The target is a putative secreted protein from Actinophytocola, and the sequence used here may cover only one domain of it. The site is made mostly of β-strands with some adjoining loops, and the binder is a nanobody (VHH) of 113 residues.

Target sequence: MTLALPENPATGFRWRLTSPLAVVSDEYFPSGTAPGGAGERVFVLLVAAAGRHEVLAELTRPWESTVKDVRTFVVDAS

Starting nanobody: QVQLQESGGGLVQPGGSLRLSCAASGTISSGNTLGWYRQAPGKERELVASITSSGVSLYAESVEGRFTISRDNVKNTLYLQMNSLKPEDTAMYYCRDMNTHSWGQGTQVTVSS

Predicted complex (target, then binder):
């Protein structure tokens, strides 16, 4: 399962997941837009168990306690 | 090359429903994850829902229980059933192949009383 979230590394903010599913890939892909433009952080999640799984994504800087953005996703594996 | 074309947008009252479709043409891997994104004026494009080729789905919490993503792997067609629509769902909706990073042109959904 792929989860792609907008990210601008020039700001120092990075997405951090709290996930019951194992994160098997975490890569940044730049956009084709102007310098300083946002690209995407792409996570690949391993879905090994059926059911409903909640994934929390927080946009943070490692040196700050501030959370700039919070997104919650529900993975449904029947 | 994959070409993606959305349809099914329109103007609808709060509480109403719309069904979006996305037709994929060209070469597409049967293993690719497909998704719906939306972008409201003045906001960043956000992931609404995605679905794997095996049928595992992901939803933004804000739409979970109201929207249903589905796909037809034979026709390479992606769907989004949108129920109980709210004004905050107003956005341009984009179909995406999450593996190739290909985007559709978008279809407008407007929810207004």
């Amino acid at each position: 399962m792929t989860l792609a979230l907008p990210e601008n590394p020039a700001t120092g903010f990075r997405w951090r997941l709290t996930s019951p599913l194992a994160v098997v890939s975490d890569e940044y892909f730049p956009s084709g837009t102007a310098p300083g433009g946002a690209g995407e952080r792409v996570f690949v999640l391993l879905v090994a168990a059926a059911g409903r799984h909640e994934v929390l994504a927080e946009l943070t800087r490692p040196w700050e306690s501030t959370v700039k953005d919070v997104r919650t996703f529900v993975v449904d594996a029947s | 090359q994959v070409q993606l074309q959305e349809s099914g947008g329109g103007l609808v009252q709060p509480g109403g429903s719309l069904r979006l479709s996305c037709a994929a043409s060209g070469t597409i891997s049967s293993g690719n994850t497909l998704g719906w994104y939306r972008q409201a004026p003045g906001k960043e494009r956000e992931l609404v829902a995605s679905i794997t080729s095996s049928g595992v789905s992901l939803y933004a919490e804000s739409v979970e229980g109201r929207f249903t993503i589905s796909r037809d792997n034979v026709k390479n067609t992606l769907y989004l059933q949108m129920n109980s629509l709210k004004p905050e769902d107003t956005a341009m909706y984009y179909c995406r192949d999450m593996n190739t990073h290909s985007w559709g042109q978008g279809t407008q959904v407007t929810v207004s009383s």

Numbering runs sequentially along each chain and follows no antibody scheme. Every structure and outcome here is a computational prediction, with nothing measured at the bench.

In the starting model, binder S57, Y59 and E61 form backbone hydrogen bonds along one target strand, at D76, V74 and T72. Binder V56 and L58, in CDR2, cover a hydrophobic patch formed by target M1, L3, V47, F73, V75 and A77. Salt bridges join binder E64 to target R52, and binder R96, in CDR3, to target E40. This nanobody is the first working design. All substitutions are in the binder, and each candidate is built from the current working design and compared with it.

Candidate 1 is V56T+L58F+Y59H. V56 touches target M1, V47 and A77, L58 lies against target M1, L3, F73 and V75, and Y59 pairs with the backbone of target V74. The candidate ranks far lower and is set aside. It cannot be placed reliably, so there are no new contacts to read. A polar threonine and a bulkier ring may both fit the patch poorly.

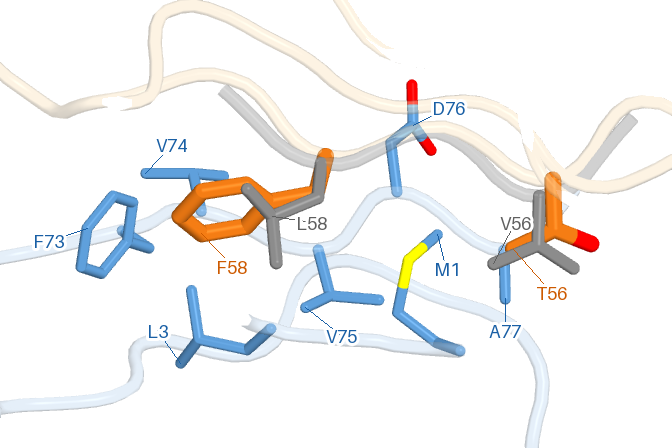
L58F and V56T are overlaid on the starting pose near target M1, L3, F73 and V75, with old side chains gray, new ones orange and target residues blue. Here and below, any dashes link polar atoms that lie close in one sampled model; the text counts only contacts that most of the models share.

Candidate 2, S57G+L58R, changes the serine paired with target D76 and the same leucine on the patch. It scores far below the working design, and its position on the target is uncertain. Arginine would bring a charge into nonpolar surroundings, while glycine could loosen the paired backbone.

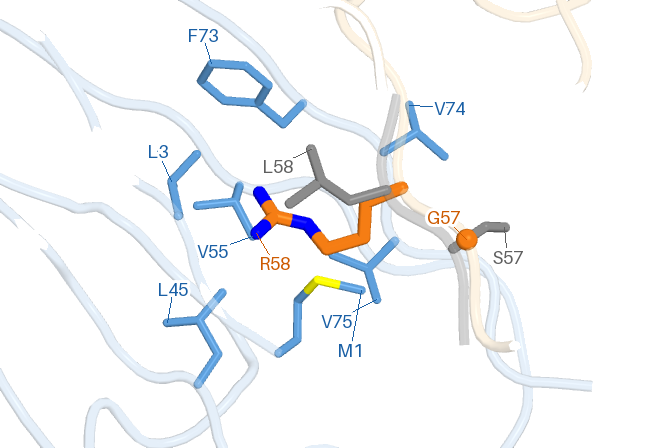
L58R and S57G are overlaid on the starting pose near target M1, L3, F73 and V75.

Candidate 3 is Y59W+R96Y+H101R. Y59 bonds to the backbone of target V74, R96 pairs with target E40, and H101 in CDR3 has no lasting partner. The modelled interface improves, and this becomes the working design. W59 keeps the backbone bond and also rests against target V74 and D76. Y96 touches and hydrogen-bonds to target E40. R101 takes over the salt bridge to that glutamate, lies against target F29 and bonds to the backbone of target P30. Framework Q39 and R45 gain bonds to the target backbone at G36 and P35, although binder E64 loses contact with target V74. Broader coverage around target E40 and F29 is a plausible cause, but the three effects cannot be separated.

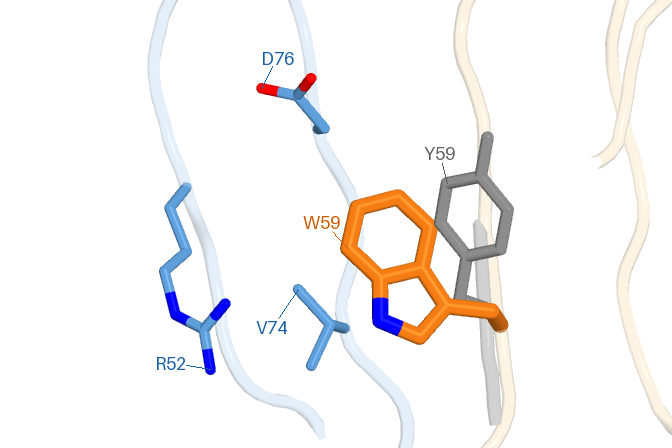
Y59W is shown with target R52, V74 and D76.

Candidate 4 carries V56Y+M98W+R101W. In the working design V56 touches target M1 and V47, M98 touches target T2, and R101 engages target F29, P30 and E40. The result ranks far lower, with no dependable binding geometry. Three large rings may crowd the interface, and tryptophan cannot supply arginine's salt bridge.

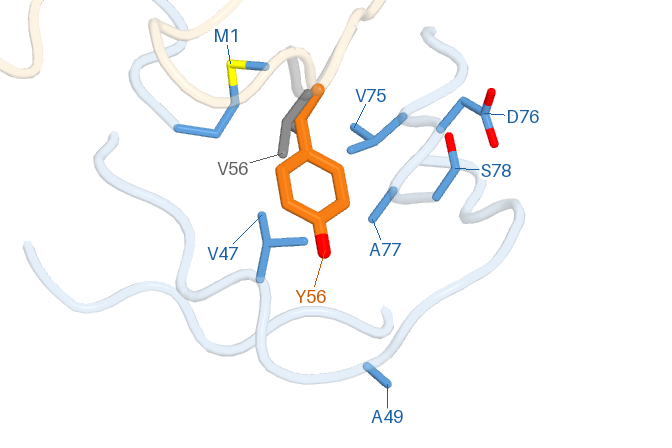
V56Y is overlaid on the working design's pose near target M1, V47 and A77.

Candidate 5, G55Y+V56T+R101I, alters a glycine with no regular target contact, the valine on target M1 and V47, and the arginine at target F29, P30 and E40. The modelled interface deteriorates sharply. Neither Y55 nor I101 finds a steady partner, and T56 touches only target A77. The bond from binder Q39 to target G36 disappears, as does a salt bridge from binder E46 to target R71. Losing the arginine's contacts along with some hydrophobic cover probably accounts for the drop.

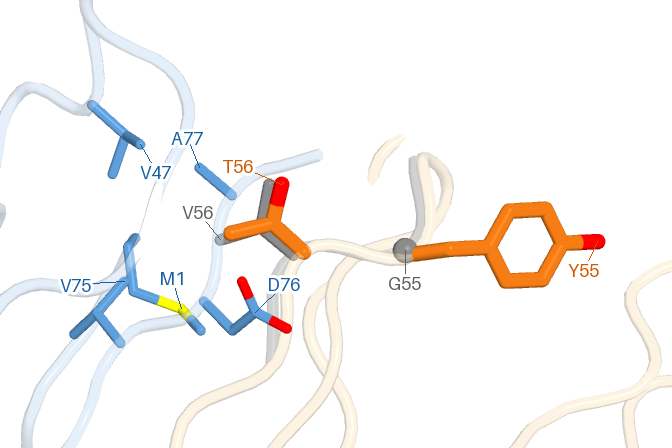
V56T and G55Y are shown with target M1, V47, D76 and A77.

Candidate 6 is W59L+Y96H. W59 contacts target V74 and D76, and Y96 hydrogen-bonds to target E40. It scores above the working design and replaces it, with R101 carried along. L59 retains only the backbone bond to target V74, while H96 both touches and hydrogen-bonds to target E40. Binder T33 gains a bond to the backbone of target T2, and binder L47 and E64 gain contact with target L5 and V74. Binder Q39 and L58 lose contact with target G36 and L3, respectively. The smaller side chains may let neighbouring parts settle better, since neither adds a contact itself.

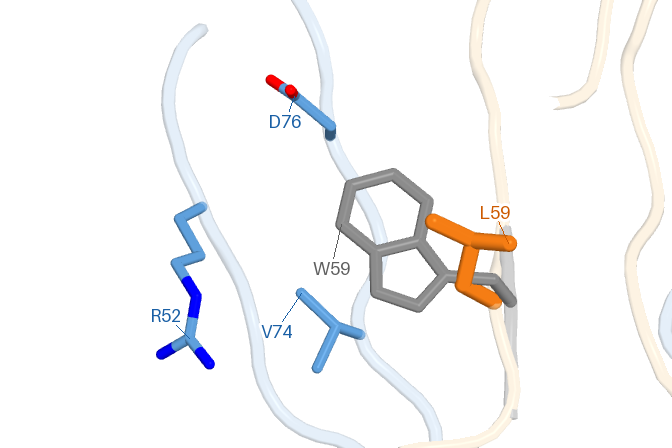
W59L is shown with target R52, V74 and D76.

Candidate 7 is V56I+S57R+L59Y. V56 now covers target M1, V47 and A77, and S57 and L59 pair with target D76 and V74. It ranks about level, so the working design stays. I56 reaches the same residues and both backbone bonds persist, though binder T33 and R45 lose some hydrogen bonds. Isoleucine resembles valine, and positions that bind through their backbone can plausibly accept quite different side chains.

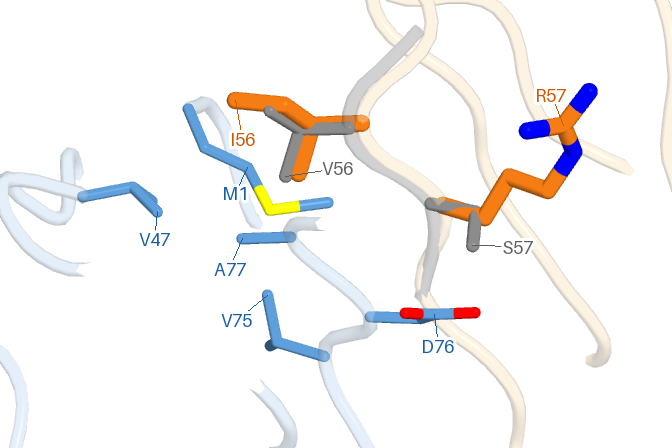
V56I and S57R are shown with target M1, V47, D76 and A77.

Candidate 8, V56L+L59F+N99G, changes the valine on the patch, the leucine paired with target V74, and an asparagine that grazes target T2. It ranks lower. L56 and F59 keep their predecessors' contacts, and G99 has no lasting one. Binder L58 regains target L3, but M98 loses it and T33 gives up its bond to target T2. Glycine may make CDR3 more mobile next to M98, though the contacts do not settle the cause.

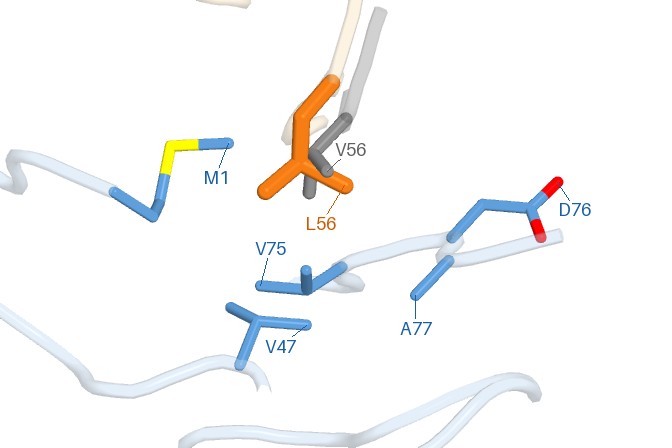
V56L is shown with target M1, V47 and A77.

Candidate 9 is T33S+S50D+L58Y. T33 in CDR1 bonds to target T2, S50 brushes target M1 and T2, and L58 sits on target M1, F73 and V75. It scores far below the working design. The nanobody docks differently, with S33 bonded to target D26, D50 paired with target R14, and Y58 against target P9 and A10. These new contacts may simply reflect a poor fit of the added charge and ring at the original site.

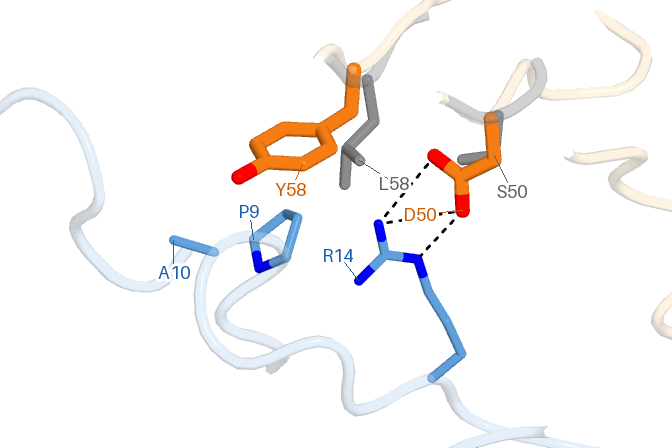
L58Y and S50D are shown with target P9, A10 and R14, with the working design overlaid on the candidate's pose.

Candidate 10, T33D+H96W, replaces the residues that hydrogen-bond to target T2 and E40. The modelled interface deteriorates badly. D33 still bonds to target T2, whereas W96 touches target E40 without a hydrogen bond. Binder R45 gains a salt bridge to that glutamate, but binder L47 loses target L5, and M98 loses target L3 and A4. The large indole or the new charge may disturb the fit along the target's N-terminal strand.

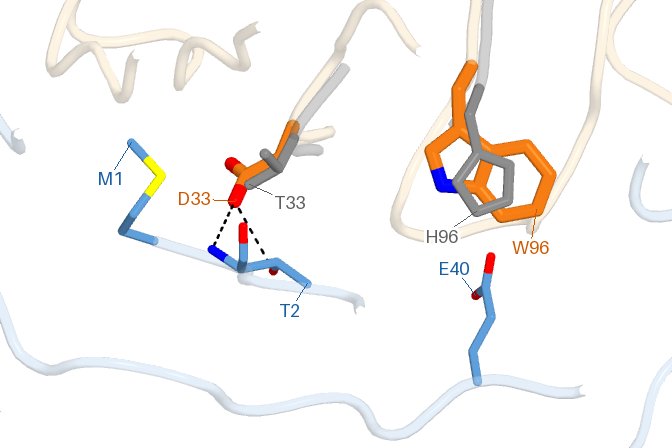
T33D and H96W are shown with target M1, T2 and E40.

Candidate 11 is G55N+R101N. G55 lies just within reach of target D76, and R101 at this stage rests against target F29. The pair scores below the working design. N55 stays peripheral, and N101 leaves target F29, only skimming P30, G32 and E40. The bond from binder T33 to target T2 and the contact of M98 with target L3 also go. Asparagine is probably too short to lie along the phenyl ring as arginine does.

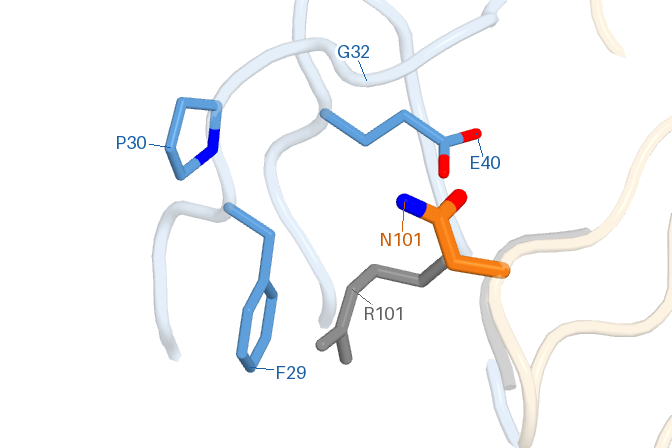
R101N is shown with target F29, P30, G32 and E40.

Candidate 12 combines T33I+S50E+V56Y. T33 bonds to target T2, S50 lightly meets target M1 and T2, and V56 covers target M1, V47 and A77. It ranks far lower, and no trustworthy complex emerges. Isoleucine lacks threonine's hydroxyl, and glutamate and tyrosine may be too large for the space around the target's N-terminus.

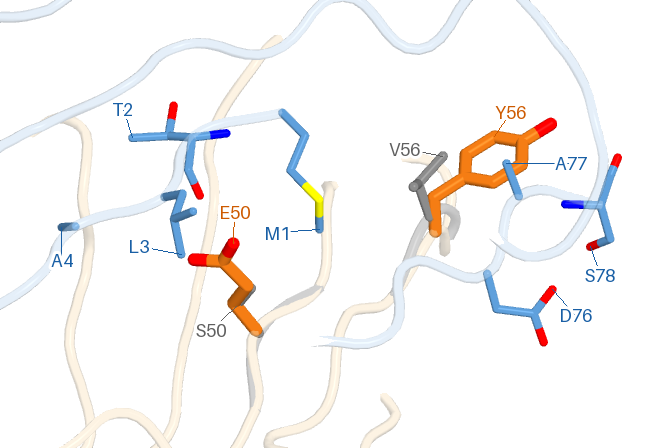
V56Y and S50E are overlaid on the working design's pose near target M1, T2 and A77.

Candidate 13 is L58I+L59K. The first leucine touches target M1, F73 and V75, and the second pairs with target V74. The modelled interface deteriorates greatly. Yet I58 keeps those contacts and adds target L3, and K59 keeps the backbone bond. Elsewhere, binder T33 and R45 lose bonds to target T2 and A38, and V56 loses target V47. A subtle shift in fit is possible, but the contacts do not explain so large a drop.

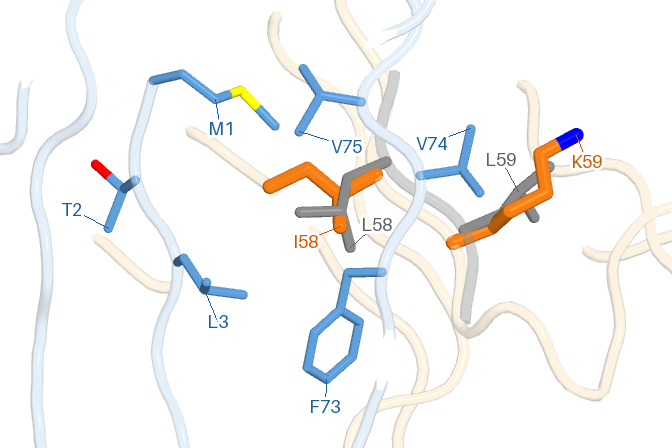
L58I and L59K are shown with target M1, L3, F73, V74 and V75.

Candidate 14, S50E+S57A, changes one serine at the edge of target M1 and T2 and another paired with target D76. It scores far below the working design and cannot be positioned with confidence. Alanine can still make backbone bonds, so the larger, charged E50 is the likelier cause, though it is not tested alone.

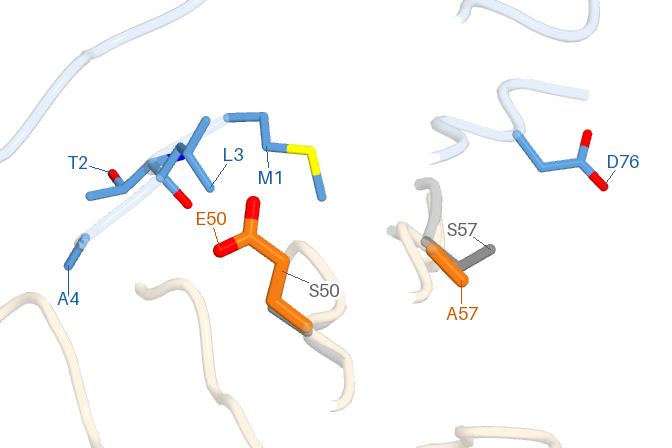
S57A and S50E are overlaid on the working design's pose near target M1, T2 and D76.

Candidate 15 is T52I+L58F+R101K. T52 touches target M1, L58 touches target M1, F73 and V75, and R101 touches target F29. It ranks far lower, leaving the binding geometry unresolved. Enlarging two side chains beside target M1 may overfill that space, and lysine lacks arginine's flat end group.

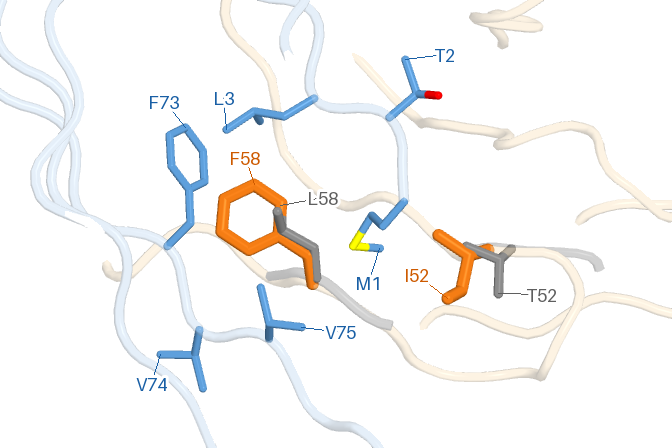
L58F and T52I are overlaid on the working design's pose near target M1, L3, F73 and V75.

Candidate 16, S57N+L58Q+L59R, replaces the leucine on the patch and its neighbours, which pair with target D76 and V74. The modelled interface deteriorates steeply. Both backbone bonds survive, and R59 adds a salt bridge to target D76, but it also approaches the positive target R52. Q58 touches target M1, L3 and V75 but not F73, and binder T33, E64 and M98 lose contacts too. A polar amide on the patch and the nearby repulsion probably outweigh the new ion pair.

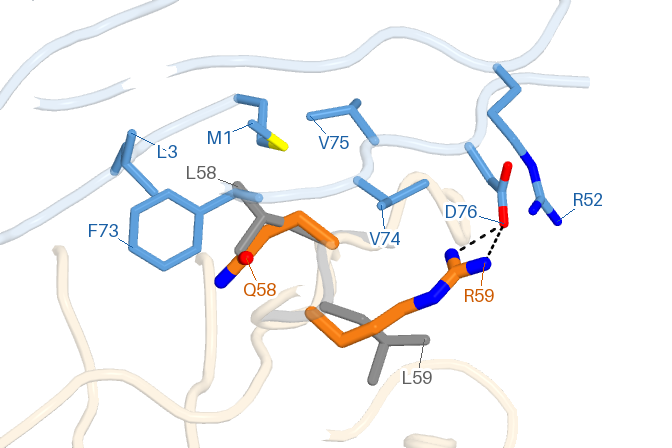
L58Q and L59R are shown with target M1, R52, F73, V75 and D76.

Candidate 17 is L58Y+N99L. L58 covers target M1, F73 and V75, while N99 makes only glancing contact with target T2. It scores far below the working design, with no reliable placement. Tyrosine may be too bulky for the leucine's spot, although a contribution from L99 cannot be excluded.

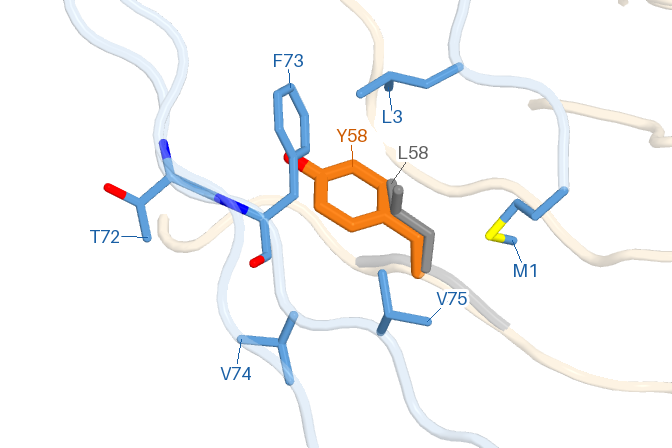
L58Y is overlaid on the working design's pose near target M1, L3, F73 and V75.

The best design overall is candidate 6, which differs from the start by Y59L+R96H+H101R. It ranks far higher than the starting nanobody, and its interface is predicted with confidence.

Final nanobody: QVQLQESGGGLVQPGGSLRLSCAASGTISSGNTLGWYRQAPGKERELVASITSSGVSLLAESVEGRFTISRDNVKNTLYLQMNSLKPEDTAMYYCHDMNTRSWGQGTQVTVSS

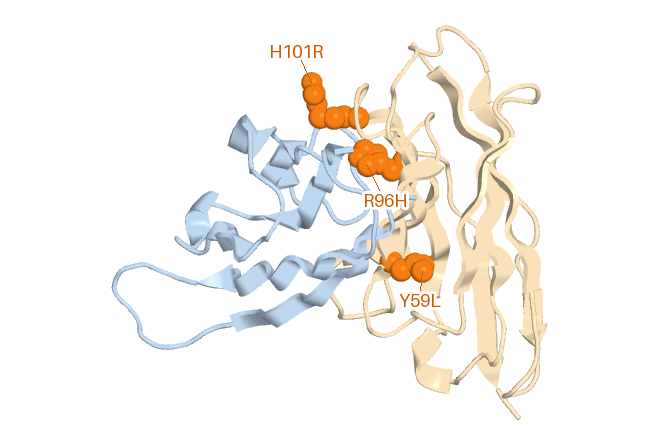
The whole final complex is shown with the target pale blue, the binder pale orange and the side chains of Y59L+R96H+H101R as orange spheres.

Against this target, the predictions favor a binder whose positions 57, 59 and 61 pair with the backbone of target D76, V74 and T72, while medium-sized aliphatic side chains cover the adjacent patch. Leucine is preferred at binder 58, over target M1, F73 and V75. Every candidate that replaces it ranks far lower, even with isoleucine, although each also carries another substitution. Valine or isoleucine suits binder 56. Position 59 appears more tolerant, with leucine in the best design, but candidates with lysine or arginine there fare poorly.

In CDR3, the predictions favor a compact hydrogen-bonding residue such as histidine at 96, facing target E40, and arginine at 101 against target F29. The best design also keeps binder T33, Y37, T52 and M98 along the target's N-terminal strand. Its framework holds the target loop around P35 through R45, Y94 and W103, and forms salt bridges from E46 and E64 to target R71 and R52. Judging from substitutions made in combination, the changes to avoid are an acidic residue at binder 50, threonine or tyrosine at 56, tryptophan at 96, and replacement of binder T33, L58 or R101.